# Reading a nanobody interface with a four helix bundle

The target is a bacterial four helix bundle protein.

Target sequence: MKSDNIIEEKTFNLALRIIKLYKYLVQEKKEYIISKQIMRSGTSIGANVAEALEAQSKKDFIAKMSIALKEANETKYWLRLLIASEYIEDRSGKSLKDETIEVIKILTAILKSSRKHEINV

Starting nanobody binder, with both chains numbered sequentially: QVQLVESGGGMVQPGGSLRLSCAASGFTFSSYPMHWVRRAPGKGPEWVSTILFPKGLTSYADSVEGRFTISRDNAKNTLYLQMNSLKPEDTALYYCAKANFEDYDDDYGYWGQGTQVTVSS

In silico complex, binder last:
């Protein structure tokens, strides 16, 4: 996907790679449990970003971006498990994990910018 | 290469107004939260305002809220700061800053050269 917004583009492309991983796990590895979990979490990242881009308030924007970040961290955890359990090979698994980490970094930076002055209690 | 060029500073009397501009290039302007930061003589950087990439989602330091208005024109790659009811304490070098997506521990990834605002009678 090409988009005028970098986080929208990156999270959509990540979701496409997660769908490919899901198909591989189901069809080639007969893995049906973690694959469903990572499919849900990995595609939810971009879905919540898409909703945040339509936000009418800062509160709604922060809420949706926070959910996206939570889902990205969960996706990273599933990738770590799949690599450590040898369901996916190290090279391709690390590539997808690094892409997920890049998304986490961007979402974290966006949320930090969104919460300027709100963290000082 | 990222470039941020601030302009519109000058000398004004207390109660006066100025409009600062920041011309941005070398990155996808519409994808980033943007900030105004100022540095008063002998002091460190002070956050002034942030605008998110959904238009109209803004935040302000308590010291400028109600007097300053941040805005952006994504078609022109330009960030603005309308400063009204200026006070001597607003005297500072004003910088436009881009959020850092590569290292979220660094709040501001790149700064312009700054534009001087001097408020004195």
């Amino acid at each position: 996907m090409k988009s005028d917004n970098i986080i929208e583009e990156k999270t959509f492309n990540l979701a496409l790679r997660i769908i490919k991983l899901y198909k591989y796990l189901v069809q080639e590895k007969k893995e049906y449990i973690i694959s469903k979990q990572i499919m849900r979490s990995g595609t939810s990242i971009g879905a919540n970003v898409a909703e945040a881009l339509e936000a009418q308030s800062k509160k709604d924007f922060i809420a949706k971006m926070s959910i996206a970040l939570k889902e990205a961290n969960e996706t990273k955890y599933w990738l770590r498990l799949l690599i450590a359990s040898e369901y996916i090979e190290d090279r391709s698994g690390k590539s997808l994990k690094d892409e997920t980490i890049e998304v986490i970094k961007i979402l974290t930076a966006i949320l930090k910018s969104s919460r300027k002055h709100e963290i000082n209690v | 290469q990222v470039q941020l060029v601030e302009s519109g500073g000058g000398m004004v009397q207390p109660g006066g107004s100025l409009r600062l501009s920041c011309a941005a290039s070398g990155f996808t302007f519409s994808s980033y939260p943007m900030h105004w930061v100022r540095r008063a003589p002998g002091k460190g950087p002070e956050w002034v305002s942030t605008i998110l990439f959904p238009k109209g989602l803004t935040s302000y330091a308590d010291s400028v809220e109600g007097r300053f208005t941040i805005s952006r024109d994504n078609a022109k790659n330009t960030l603005y700061l309308q400063m009204n009811s200026l006070k001597p304490e607003d005297t500072a070098l004003y910088y436009c800053a881009k959020a850092n997506f590569e290292d979220y521990d660094d709040d501001y990834g790149y700064w312009g050269q700054g534009t001087q605002v001097t408020v004195s009678s």

All structures and outcomes here are computed predictions, untested by experiment.

## The loops facing the bundle

Up, down or flat: how does Tyr104Pro in the binder's CDR3 affect modelled binding?

Prediction: Up, and this mutant becomes the running best. Like tyrosine, proline rests against target Lys105, Thr108 and Ala109 and makes a backbone hydrogen bond to Lys112. Binder Pro33 gains contact with target Ile110, while binder Asp107 and Tyr108 lose polar links to target Lys116. The contacts do not explain the gain; proline may stiffen the loop in a useful shape.

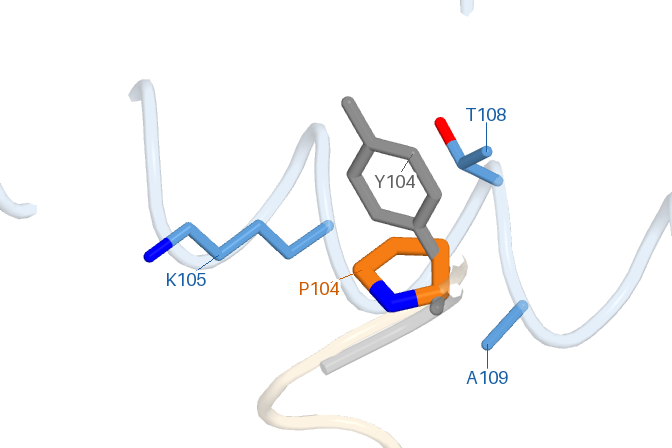
Tyr104Pro, with the old side chain gray, the new one orange, and target Lys105, Thr108 and Ala109 blue. Throughout, dashed lines are the polar contacts of just the one model drawn; the text goes by what most predictions agree on, which may be fewer bonds.

Is Ser31Asn + Lys55Trp + Asp105Tyr, spanning the binder's three CDRs, expected to increase affinity?

Prediction: No; a large decrease is expected. Binder Asn31 keeps the hydrogen bonds to the backbone of target Asp4 and Ile6, and binder position 105 still only grazes target Lys112. Binder Trp55 trades a salt bridge with target Glu54 for a hydrogen bond to the backbone of target Leu53. That trade may be costly, but no single change can be blamed.

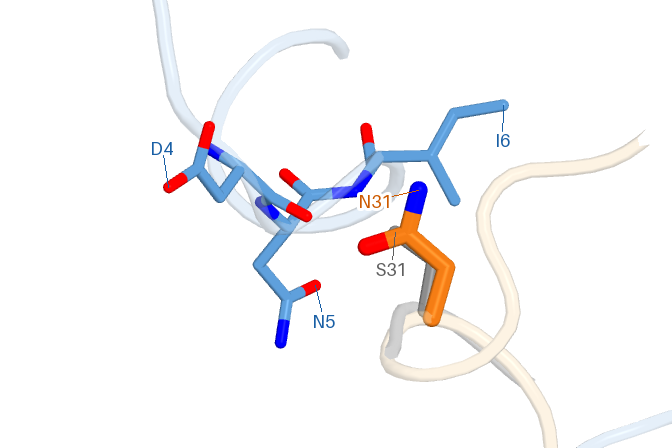
Ser31Asn beside target Asp4, Asn5 and Ile6.

With Pro33Glu in CDR1, would the binder hold the target more firmly?

Prediction: No, far less firmly. Proline sits against target Ile110 and Ser113, whereas the mutant cannot be placed reliably on the target. A charged group is probably hard to accommodate where a compact nonpolar ring fits.

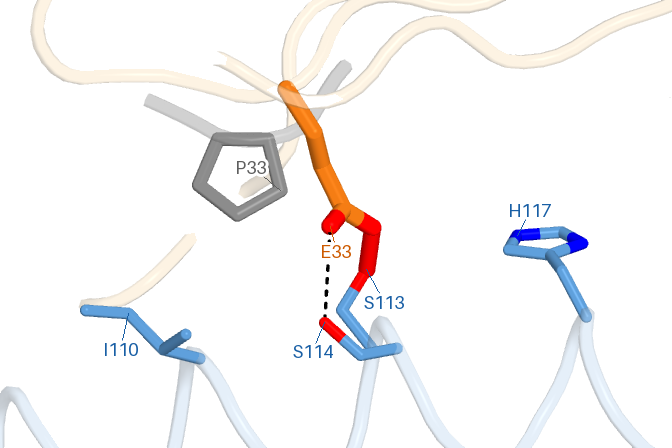
Pro33Glu with target Ile110, Ser113, Ser114 and His117.

What is the likely effect of Asn100Met in the binder's CDR3?

Prediction: Likely a large loss in binding. Asparagine only brushes target Ala109, yet the mutant has no dependable bound arrangement. So faint a contact cannot explain this; asparagine may instead support the loop's shape.

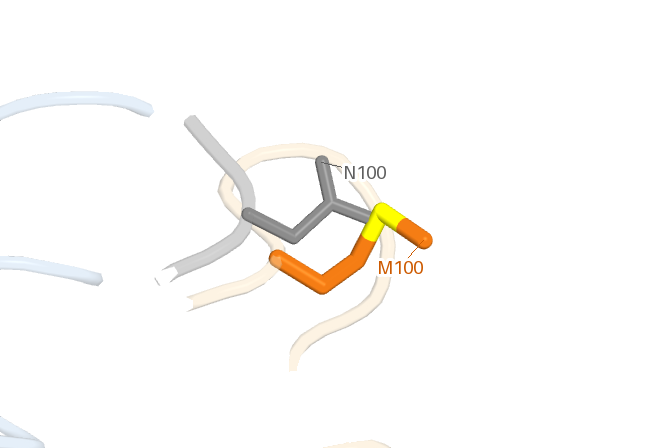
Asn100Met, with no target residue near enough to draw.

Does Leu52Phe + Thr58Ala + Glu102Asp, in the binder's CDR2 and CDR3, compromise recognition of the target?

Prediction: Yes, severely. Binder Leu52 lies against target Phe61 and Ser114, while binder Thr58 and Glu102 scarcely reach the target. No convincing complex emerges for the mutant. Crowding by the larger phenylalanine is plausible, though the three effects cannot be separated.

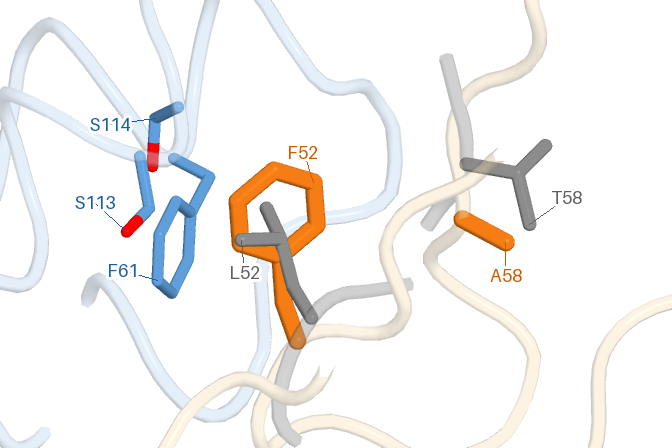
Leu52Phe + Thr58Ala with target Phe61, Ser113 and Ser114.

## The nonpolar surface around target Ile110 and Phe61

Does modelled binding go up, go down or stay flat with Phe101Met in the binder's CDR3?

Prediction: Down, sharply. Methionine meets the same target residues as phenylalanine: Ile106, Ala109 and Ile110. Elsewhere, binder His35 loses its hydrogen bond to target Ser113 and its contact with Lys116. A flexible chain may fill this patch less well than a flat ring.

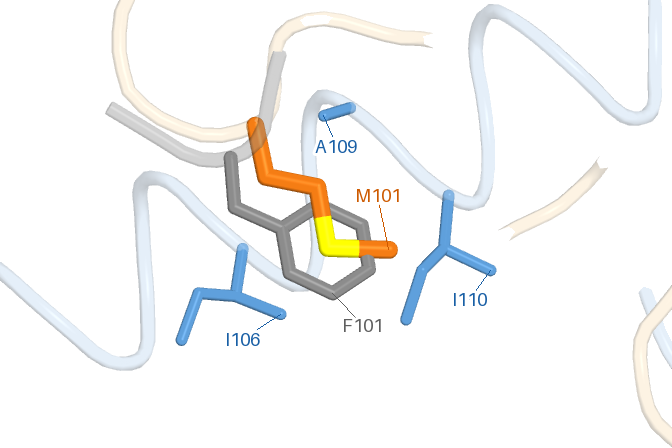
Phe101Met against target Ile106, Ala109 and Ile110.

Should we expect Phe101Tyr, at the same position, to raise affinity?

Prediction: Yes, an increase is expected, and the change joins the running best. Tyrosine also covers target Ile106, Ala109 and Ile110, although binder Pro33 loses touch with that last residue. Together with the methionine result, this suggests a preference for an aromatic ring. No new hydrogen bond to the target appears, so the hydroxyl's advantage is unexplained.

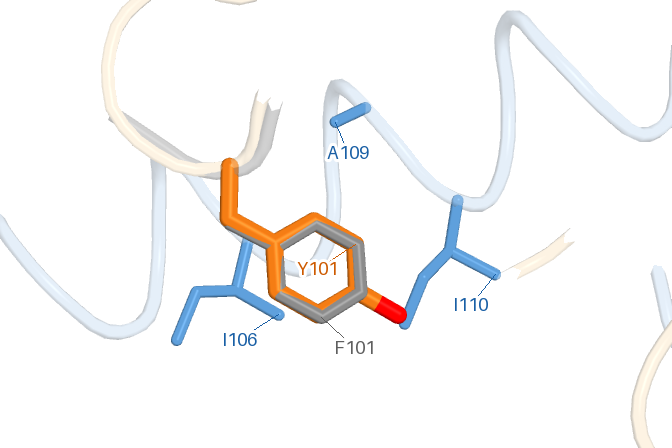
Phe101Tyr against target Ile106, Ala109 and Ile110.

If the binder carried Leu52Asn in CDR2, would it grip more firmly?

Prediction: No, less firmly. Leucine nestles against target Phe61, Ser113 and Ser114. Asparagine keeps the Phe61 contact and hydrogen bonds to Ser114, but no longer reaches Ser113. Hydrogen bonds also form elsewhere with target Lys58, while binder His35 loses its bond to target Ser113. The new polar links apparently do not replace leucine's nonpolar fit.

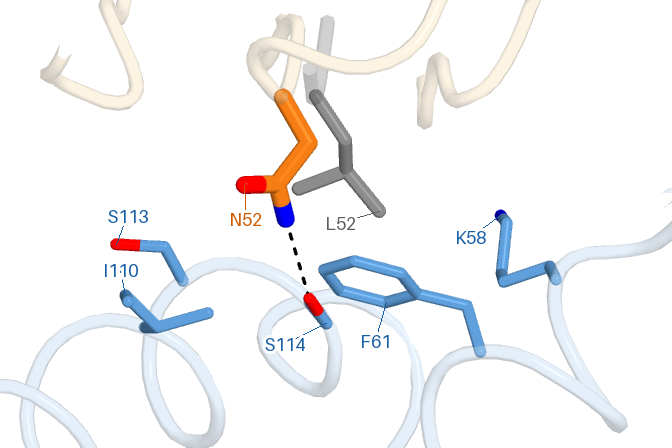
Leu52Asn among target Lys58, Phe61, Ile110, Ser113 and Ser114.

What is likely to follow from Pro54Thr + Lys55Asn + Asp106Glu, in the binder's CDR2 and CDR3?

Prediction: Likely a gain in binding, and all three changes enter the running best. Binder Thr54 gives up proline's contacts with target Leu53 and Phe61. In this background, binder position 55 has no lasting contact before or after, and Glu106 just reaches target Lys112. However, the backbones of binder Thr58 and Asp105 gain hydrogen bonds to target Lys58 and Lys112, respectively. The loops may settle better, but the credit belongs to the set.

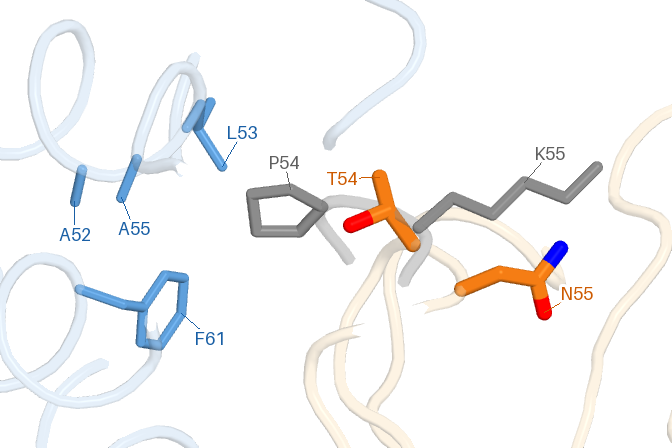
Pro54Thr + Lys55Asn near target Ala52, Leu53, Ala55 and Phe61.

## Along the helix bearing target Lys112

Does recognition suffer with Pro33Gln + Ser59Glu + Pro104Leu, one change in each binder CDR?

Prediction: Yes, greatly. Binder Gln33 adds hydrogen bonds to target Ser113 and the Ala109 backbone, binder Glu59 forms a salt bridge with target Lys58, and binder Leu104 retains proline's contacts. Meanwhile, binder Tyr32, His35 and Trp47 lose their packing against target Ile6, Ser113 and His117, respectively. Removing two prolines may unsettle the loops, though no change is isolated here.

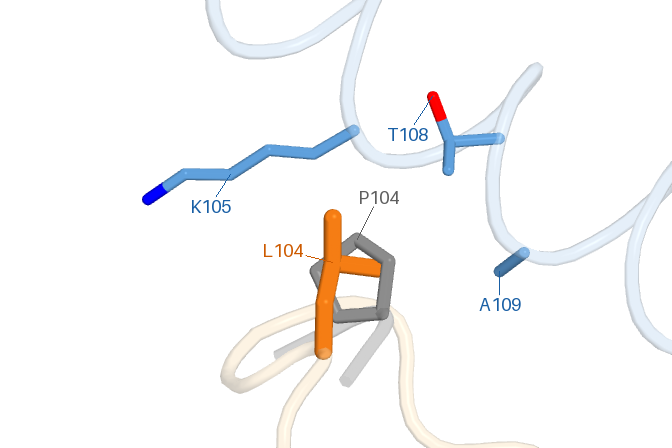
Pro104Leu beside target Lys105, Thr108 and Ala109.

Up, down or flat: where does Glu106Ser in the binder's CDR3 take computed binding?

Prediction: Flat, so the running best keeps glutamate. Both residues merely skim target Lys112, suggesting that this charge matters little. A new hydrogen bond between binder Asp62 and target His117 brings no evident benefit.

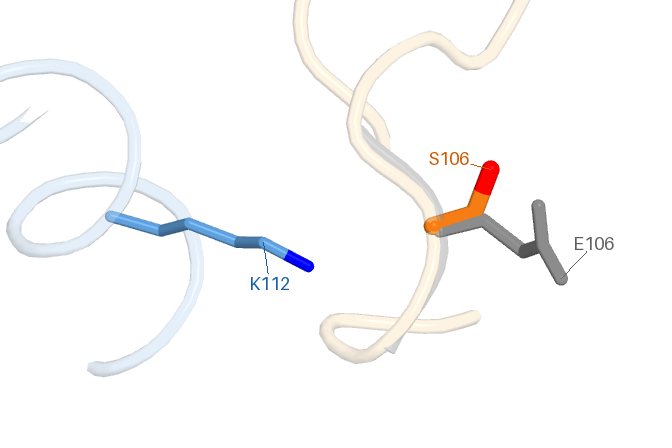
Glu106Ser near target Lys112.

Is the neighboring binder change Asp105Glu expected to improve affinity?

Prediction: No; about the same affinity is expected, and aspartate stays. Both residues hydrogen bond to target Lys112 through their backbone, which probably makes the extra side chain length unimportant.

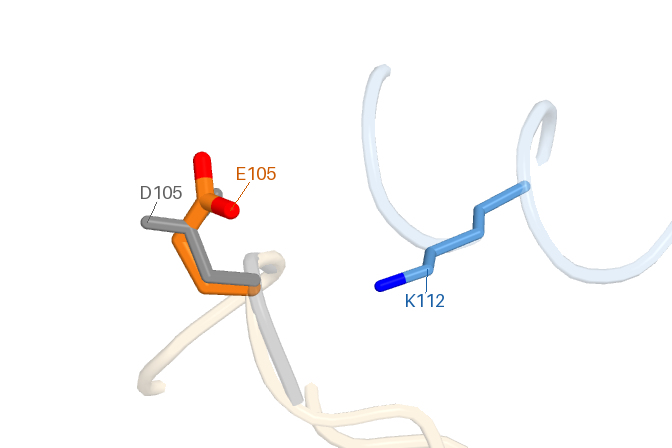
Asp105Glu near target Lys112.

## The surface spanning target Phe61 and Ser113

Would Phe53Ile in CDR2 give the binder a firmer hold?

Prediction: No, a weaker one. Phenylalanine spans target Asn5, Leu53, Phe61 and Ile110, while isoleucine reaches only Leu53 and Phe61. The broad ring seems to bridge separate parts of the bundle, and a new contact between binder Thr54 and target Phe61 does not compensate.

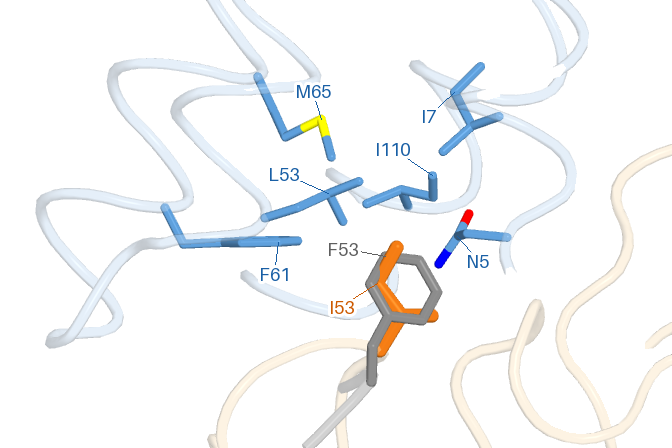
Phe53Ile among target Asn5, Ile7, Leu53, Phe61, Met65 and Ile110.

What effect is likely from Pro33Ile + Thr58Pro + Glu106Ser, across the binder's three CDRs?

Prediction: Likely a large loss in binding. Binder Ile33 adds contacts with target Ile110 and Ser114, and Ser106 gains a backbone hydrogen bond to target Lys112. Binder Pro58, however, loses the backbone hydrogen bond to target Lys58, and binder Leu57 leaves target Phe61. Because Glu106Ser alone is neutral, suspicion falls on the other two changes, singly or together.

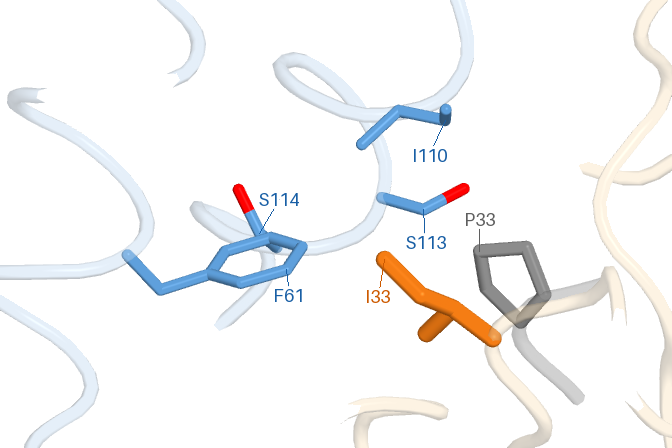
Pro33Ile with target Phe61, Ile110, Ser113 and Ser114.

## The charged edge at target Lys58 and Lys116

Does Asp107Glu in the binder's CDR3 impair recognition?

Prediction: No, recognition is essentially unaffected, and the running best stands. Aspartate forms salt bridges with target Lys112 and Lys116, while glutamate keeps only the latter. Binder Asp62 also gains a hydrogen bond to target His117, which may offset the loss.

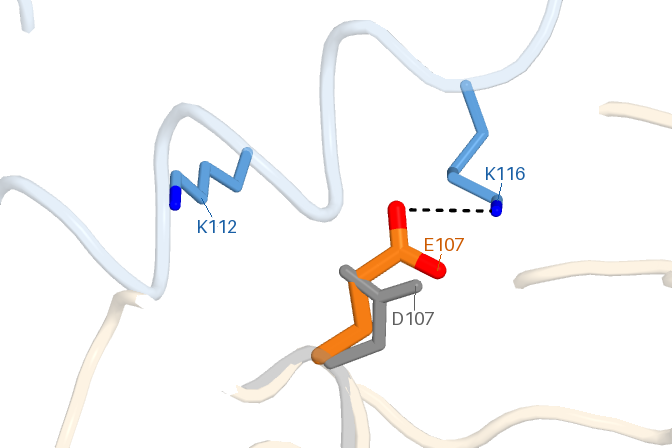
Asp107Glu with target Lys112 and Lys116.

Is modelled binding up, down or flat with Ser59Asp in the binder's CDR2?

Prediction: Flat, so serine stays. Serine hardly meets target Lys58 and Lys116, whereas aspartate forms a salt bridge with Lys58. Binder Asp105, though, loses its backbone hydrogen bond to target Lys112. These effects may cancel, or the bridge may gain little over contact with water.

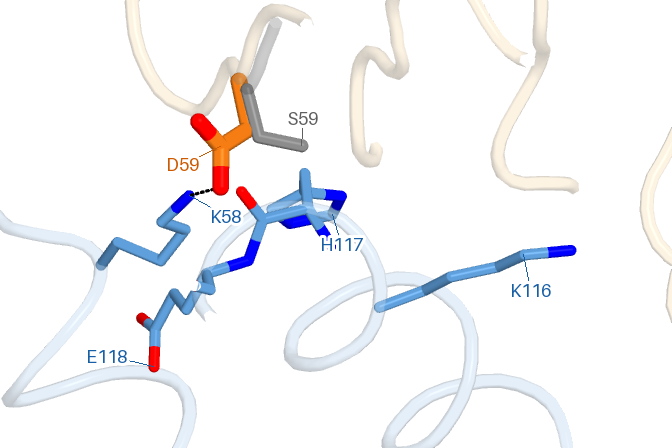
Ser59Asp near target Lys58, Lys116, His117 and Glu118.

## The whole interface

The best design overall carries Pro54Thr + Lys55Asn + Phe101Tyr + Tyr104Pro + Asp106Glu. It is predicted to bind far better than the start, with a confidently modelled interface.

Final sequence: QVQLVESGGGMVQPGGSLRLSCAASGFTFSSYPMHWVRRAPGKGPEWVSTILFTNGLTSYADSVEGRFTISRDNAKNTLYLQMNSLKPEDTALYYCAKANYEDPDEDYGYWGQGTQVTVSS

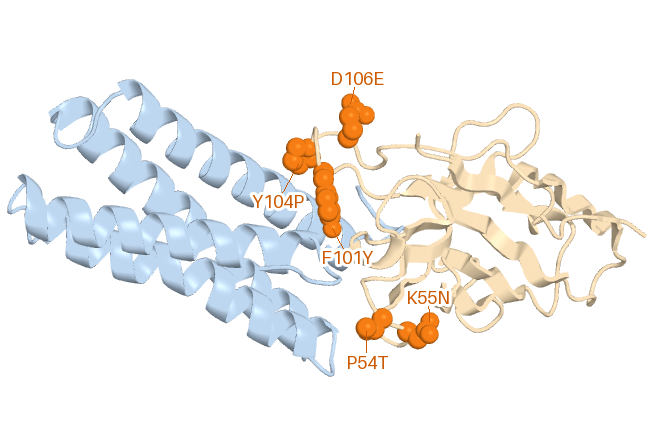
The final complex, with the target pale blue, the binder pale orange and side chains that differ from the start as orange spheres.

The predictions favor aromatic and nonpolar side chains against the target's helices. On the binder, that means tyrosine at 101 over target Ile106, Ala109 and Ile110, phenylalanine at 53 reaching from target Leu53 to Ile110, and leucine at 52 beside target Phe61. They also favor binder Pro33, Asn100 and Pro104, perhaps for loop shape, and Thr54, Asn55 and Glu106 as a group.

Around this center, the favored design has polar anchors. Binder Ser30 and Ser31 hydrogen bond to the backbone of target Asp4, the CDR2 and CDR3 backbones engage target Lys58 and Lys112, and an acidic residue at binder position 107 pairs with target Lys116.

The predictions argue against removing the binder's rings at 53 and 101, making 52 polar or putting a charge at 33. The single changes at binder positions 59, 105, 106 and 107 make little difference, even when they add a salt bridge, so preserving the central packing appears more valuable than adding polar contacts at the edge.